# Fitting a helical minibinder to a UPF0758 protein

How does a small protein cover a greasy surface while satisfying the charged and polar groups around it? That is the problem posed by our target, a UPF0758 family protein from Vibrionaceae. Its helices present aliphatic and aromatic side chains beside carboxylates, and nearby loops expose backbone groups that are costly to bury without a partner.

Here is the target, which may be a single domain of the protein: MFTLEEKEILTHAKSIIESKIKVVDVFTSPEMVKDYCSFQFAHLQREHFSLLLLDKQNRLIECVTLFVGTLDQASVYPREVVKECLLKNAGSVILAHNHPSGVAEPSNADRRITSRLCDALALIDVPILDHIVVGMGEQVSFAERGWL

And here is our starting minibinder: SESLSPEEFLRRVLEQIRALAKRIEAADASFGRGGGEDDEELRRVKREVRAAIAEIQRRFRDERASPEYRERLRILFYLFYFLLILIHLIRARR

This is the structural model for those sequences.
């Protein structure tokens, strides 16, 4: 349980980020993308599967969480990902999810879901630029692994 | 002692976060005025934040850590990654 002092620090920190993120291009480097995903997801106690929807200039449009809970092979539907990309007019997307265990190493299921989504999004000309898996103090990029 | 109790570690880390946040704020206020001293300060702060993240990771992975302690460590990860995002945003504006 956080003390009152700790909660005040969290509130102040969040308000600072919210005021600044709208005025800059947040995805200037792979390091920035990984840190952003850790900021968004590393602390979460349940798995979140999310899309970072990007415009044609690779600026963040929105971070959308599509599924929360224990992921299995049937949890993420390509048609829901396609729908979000079309509704938000995304030019590209980065996939992200966290492992509450703290270990970032992707599972075989993570790789299969990514492959399915790549195939589906290719049909609507929306490339998946990366898939970032977030642990505690570590991240794995599918692109850096050569899997995309 | 050489090994801080969970409560003492958490308290010390919160003090560290406050100090680092103040240094980031000061560097932000002066950014772009001097010959790179504010950018070098942000790099030093980034290194300190990443070292803190590594230490928290070791404590999070300690099998003796209680579930309650691990929950609090998760929030410290959030705060340190927040500081990293601030540094990225400040540096991106130049």

Every effect on binding that we discuss comes from calculation rather than experiment, as do the structures.

## 1. Y78→A

We begin on the binder's third helix, where Y78 rests against target L10, F39 and H43. The mutation Y78→A is predicted to improve binding.

Alanine still reaches L10 and H43 but gives up F39, and neighboring contacts shift: binder E71 now lies against target Q45, for example. Perhaps tyrosine is too bulky to let the helix settle. We carry A78 forward in the best design so far.

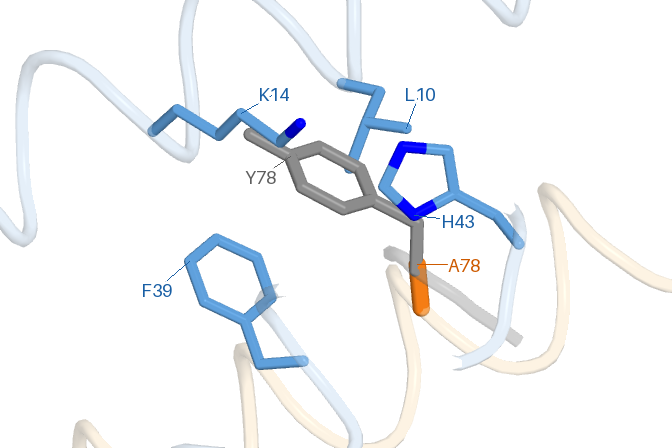
Y78→A, with the old side chain in gray, the new one in orange, and target L10, K14, F39 and H43 in blue. Only one of the repeated predictions is pictured each time, with dashes for its possible hydrogen bonds; the discussion ignores those that don't recur across predictions.

## 2. E71→D

Binder E71, on the same helix, touches target Q45 and hydrogen-bonds to it. Shortening it with E71→D is predicted to be neutral.

Aspartate preserves both interactions, which suggests that either length can reach. The best design so far keeps E71.

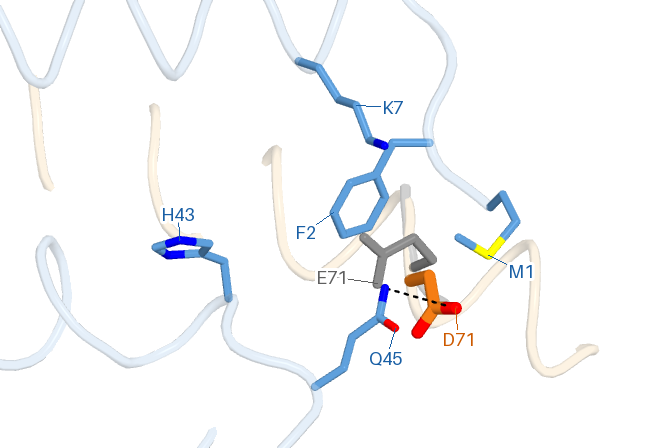
E71→D beside target M1, F2, K7, H43 and Q45.

## 3. R50→N and L76→Y

This variant pairs R50→N in the second helix with L76→Y in the third. Binder R50 forms salt bridges with target E31 and D35, while L76 has no lasting target contact. Predicted binding hardly changes.

Asparagine loses the bridges, and the new tyrosine touches and hydrogen-bonds to target E6. The gain may offset the loss, or both may matter little. Neither mutation is kept.

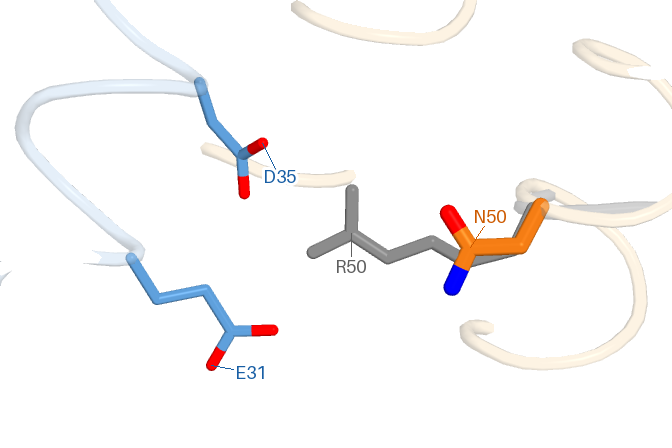
R50→N with target E31 and D35.

## 4. F60→W

In the binder's second helix, F60 leans on target M136. Enlarging the ring with F60→W is predicted to leave binding much as it is.

Tryptophan keeps M136 and extends to target S101 and G102, while binder L89 loses target V26. Those small loop residues probably offer little hydrophobic surface to bury. F60 stays.

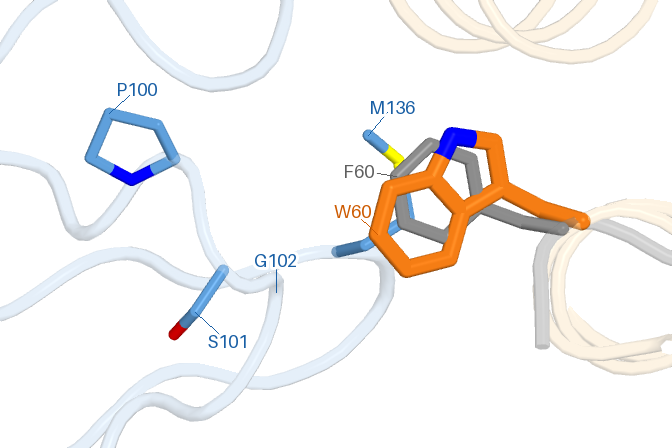
F60→W near target P100, S101, G102 and M136.

## 5. R11→L and Y81→N

Now consider R11→L with Y81→N. Binder R11, in the first helix, only grazes target F2. Y81, in the third, lies across target D35, S38 and F39 and hydrogen-bonds to Q139. Together, the mutations are predicted to impair binding.

Leucine finds no steady partner. Asparagine retains S38 and F39 but loses D35 and the hydrogen bond, and binder I85 loses target F39. The missing tyrosine is the likelier cause, though this variant cannot separate the two. We keep neither.

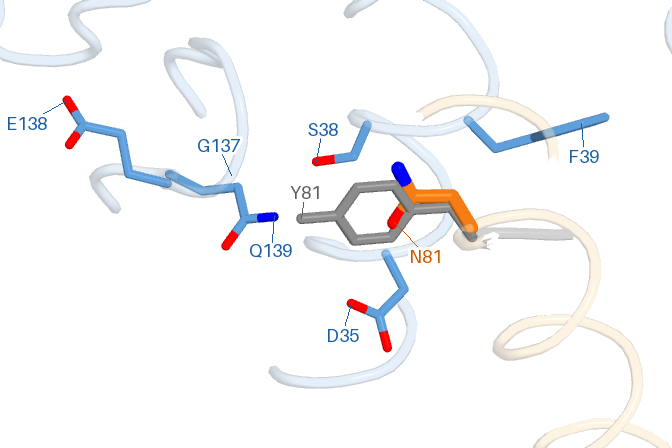
Y81→N among target D35, S38, F39 and Q139.

## 6. L14→F

Binder L14 reaches from the first helix to target F2. For L14→F, the predicted effect is neutral.

Phenylalanine meets target E6 and I9 instead, apparently trading one patch for another of similar value. The best design so far is unchanged.

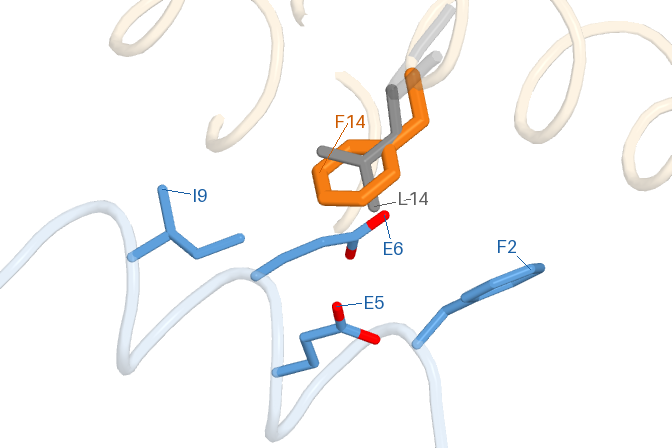
L14→F alongside target F2, E5, E6 and I9.

## 7. R74→D and L84→Q

Both R74→D and L84→Q fall in the binder's third helix. R74 lies against target H43 and M136 and hydrogen-bonds to the backbone of P100, while L84 touches target D35. This variant is predicted to be strongly deleterious.

Glutamine still touches D35, but aspartate retains only H43. The salt bridge from binder R50 to target D35 also goes, as does the hydrogen bond from binder E71 to target Q45. A short carboxylate cannot replace arginine's reach or donate its hydrogen bond, which plausibly explains the result, although L84→Q may contribute. Both are discarded.

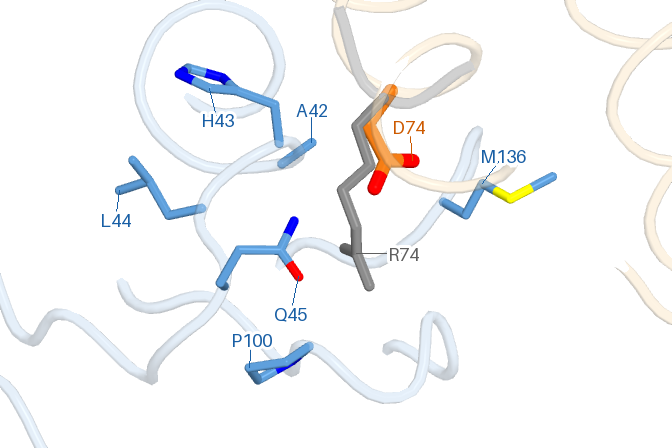
R74→D with target H43, Q45, P100 and M136.

## 8. Y81→Q and L89→V

Here Y81→Q accompanies L89→V. Binder Y81 contacts target D35, S38, F39 and Q139, and L89, near the end of the same helix, meets target K20 and V26. The pair is predicted to impair binding severely.

Glutamine holds S38 and F39 but loses D35 and the Q139 hydrogen bond. Valine merely brushes target K20, I21 and V24. Packing seems to thin at both positions, so either could be responsible, and neither is carried forward.

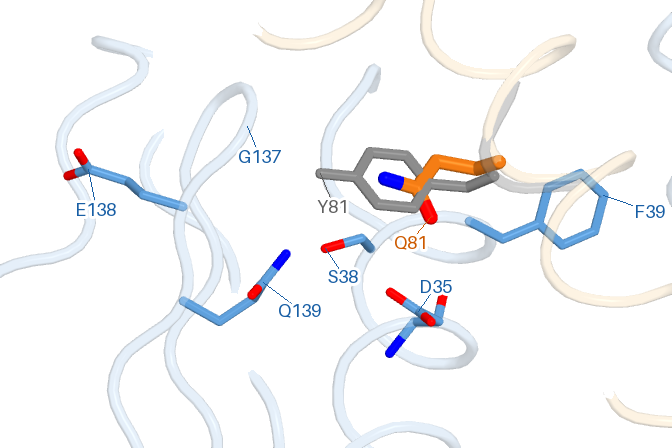
Y81→Q beside target D35, S38, F39 and Q139.

## 9. E7→P

Early in the binder's first helix, E7 makes only glancing contact with target F2. The mutation E7→P is predicted to have little effect on binding.

Proline has no persistent target contact. It often disrupts helices, but is tolerated near their beginnings, which may apply here. We retain E7.

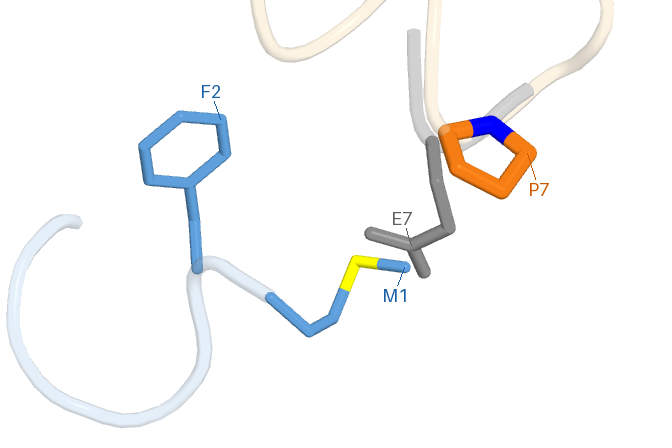
E7→P near target M1 and F2.

## 10. R72→G and Y81→V

This variant combines R72→G and Y81→V in the third helix. Binder R72 touches target F2 and forms a salt bridge with E6, while Y81 spans target D35, S38 and F39 and bonds to Q139. The predicted result is highly deleterious.

Glycine loses the arginine's contacts. Valine keeps the tyrosine's packing partners but cannot bond to Q139. Either loss could matter, and glycine may also loosen the helix. The variant is set aside.

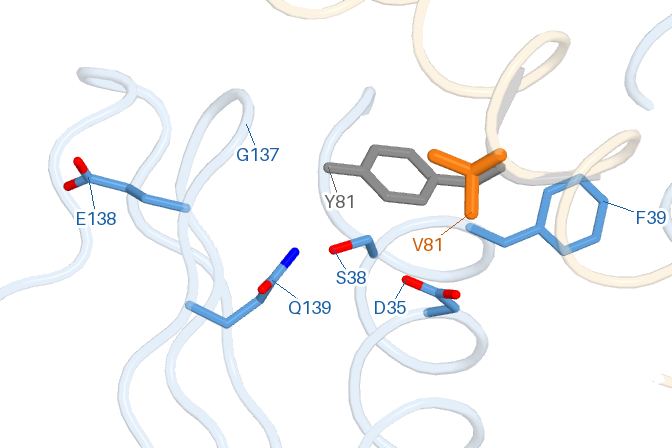
Y81→V with target D35, S38, F39 and Q139.

## 11. R72→K and I75→F

Next come R72→K and I75→F, about a helical turn apart. Binder R72 engages target F2 and E6, and I75 sits against target E6, K7 and L10. The combination is predicted to be neutral.

Lysine preserves the E6 salt bridge, and phenylalanine covers target F2, E6, I9 and L10. Meanwhile, binder L79 loses I9 and L10, so the ring may simply take over its neighbor's surface. Neither mutation is adopted.

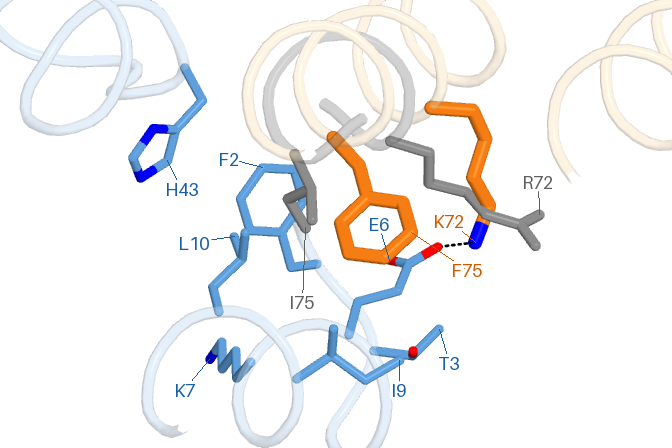
I75→F and R72→K facing target F2, E6, K7, I9 and L10.

## 12. E71→K and Y81→L

With E71→K and Y81→L, we change two hydrogen-bonding binder residues. E71 bonds to target Q45, and Y81 bonds to target Q139 while covering D35, S38 and F39. These mutations are predicted to impair binding greatly.

Both new side chains keep their packing partners, but both hydrogen bonds vanish, and we keep neither. Every replacement of Y81 has lost the ring and the Q139 bond, and each has fared worse. That points to the tyrosine, although a second mutation has always been present.

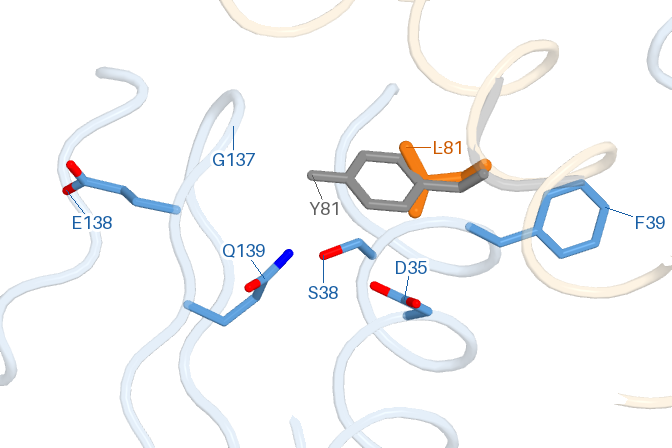
Y81→L among target D35, S38, F39 and Q139.

## 13. E68→D and E71→L

Near the start of the binder's third helix we have E68→D and E71→L. E68 skims target T3, and E71 hydrogen-bonds to target Q45. No appreciable change in binding is predicted.

Aspartate touches target M1 and bonds to its backbone. Leucine contacts target F2 and Q45 without a hydrogen bond, so the Q45 bond appears dispensable, or at least replaceable. The best design so far keeps both glutamates.

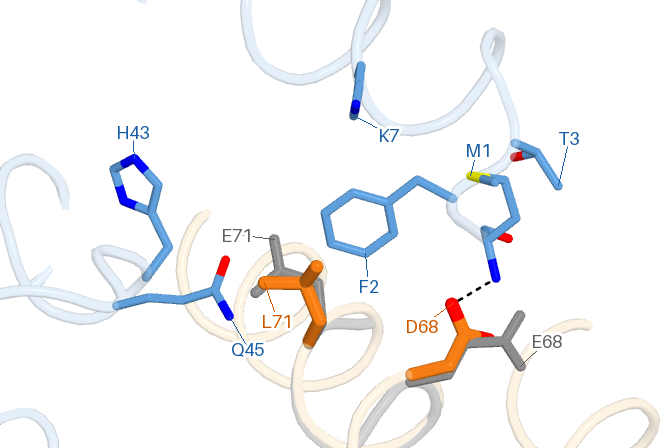
E71→L and E68→D near target M1, F2, T3 and Q45.

## 14. F77→M and I85→V

Further along that helix are F77→M and I85→V. Binder F77 rests on target M136 and G137, and I85 nestles among target I17, M32, D35, Y36 and F39. This variant is predicted to be beneficial.

Methionine keeps the same partners, and valine keeps all but F39. Binder Y81, L86 and L89 gain contacts with target G137, I17 and I21, respectively, while binder Q57 and A78 lose some packing. A flexible side chain and a smaller one may let the helix seat better, though we cannot credit either alone. Both join A78 in the best design so far.

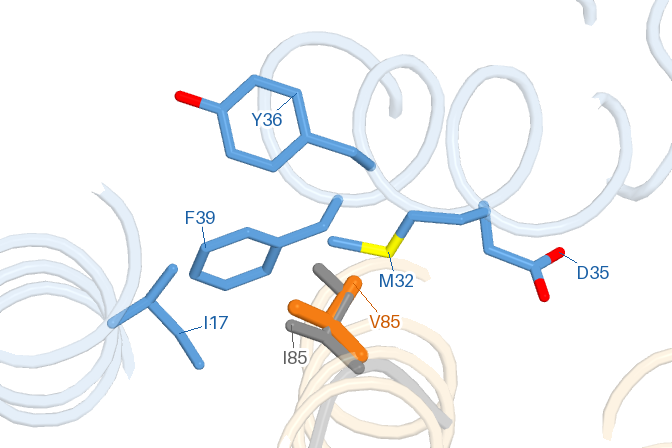
I85→V among target I17, M32, D35, Y36 and F39.

## 15. F60→W

In this new background, binder F60 still touches target M136 from the second helix. Here F60→W is predicted to be neutral.

Tryptophan again adds target S101 and G102, reinforcing the inference that covering this loop earns little. F60 remains.

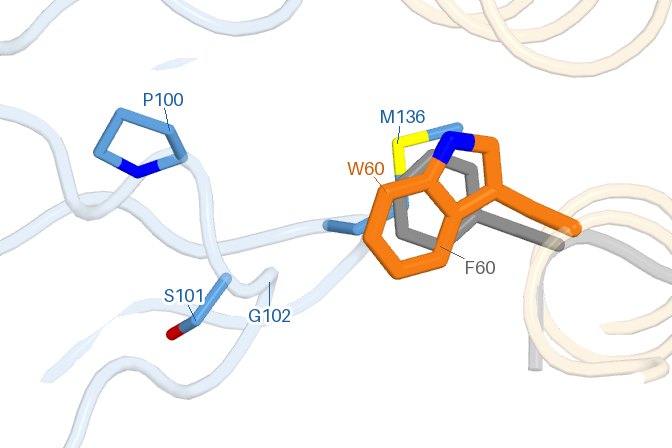
F60→W beside target P100, S101, G102 and M136.

## What this target wants

The best design overall is variant 14, which carries Y78→A, F77→M and I85→V and is predicted to bind better than the starting minibinder.

Its sequence is: SESLSPEEFLRRVLEQIRALAKRIEAADASFGRGGGEDDEELRRVKREVRAAIAEIQRRFRDERASPEYRERLRILMALFYFLLVLIHLIRARR

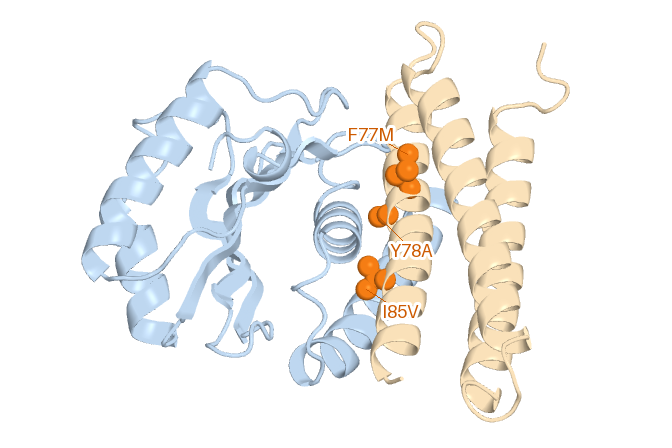
The final complex, with the target in pale blue, the binder in pale orange, and side chains that differ from the start as orange spheres.

The predictions favor an interface built on the binder's third helix, with I75, L79, F82, V85, L86 and L89 laying hydrophobic side chains along target residues such as L10, I17, I21 and F39. Modest size suits parts of this face: alanine at 78, and methionine at 77 together with valine at 85.

They also favor keeping binder Y81, whose ring covers target S38 and F39 while it bonds to Q139, and binder R74, which reaches the target's P100 backbone. Both preferences are inferred from paired mutations. Around them, binder K46, R50, R61 and R72 pair with target carboxylates, though the R50 bridges appear replaceable.

Larger aromatics at binder positions 14, 60 and 75 bring no predicted gain in these variants. The changes to avoid are those found in variants predicted to be deleterious, above all replacing Y81 or putting an acid at 74, with caution also about glycine at 72 and a shorter side chain at 89.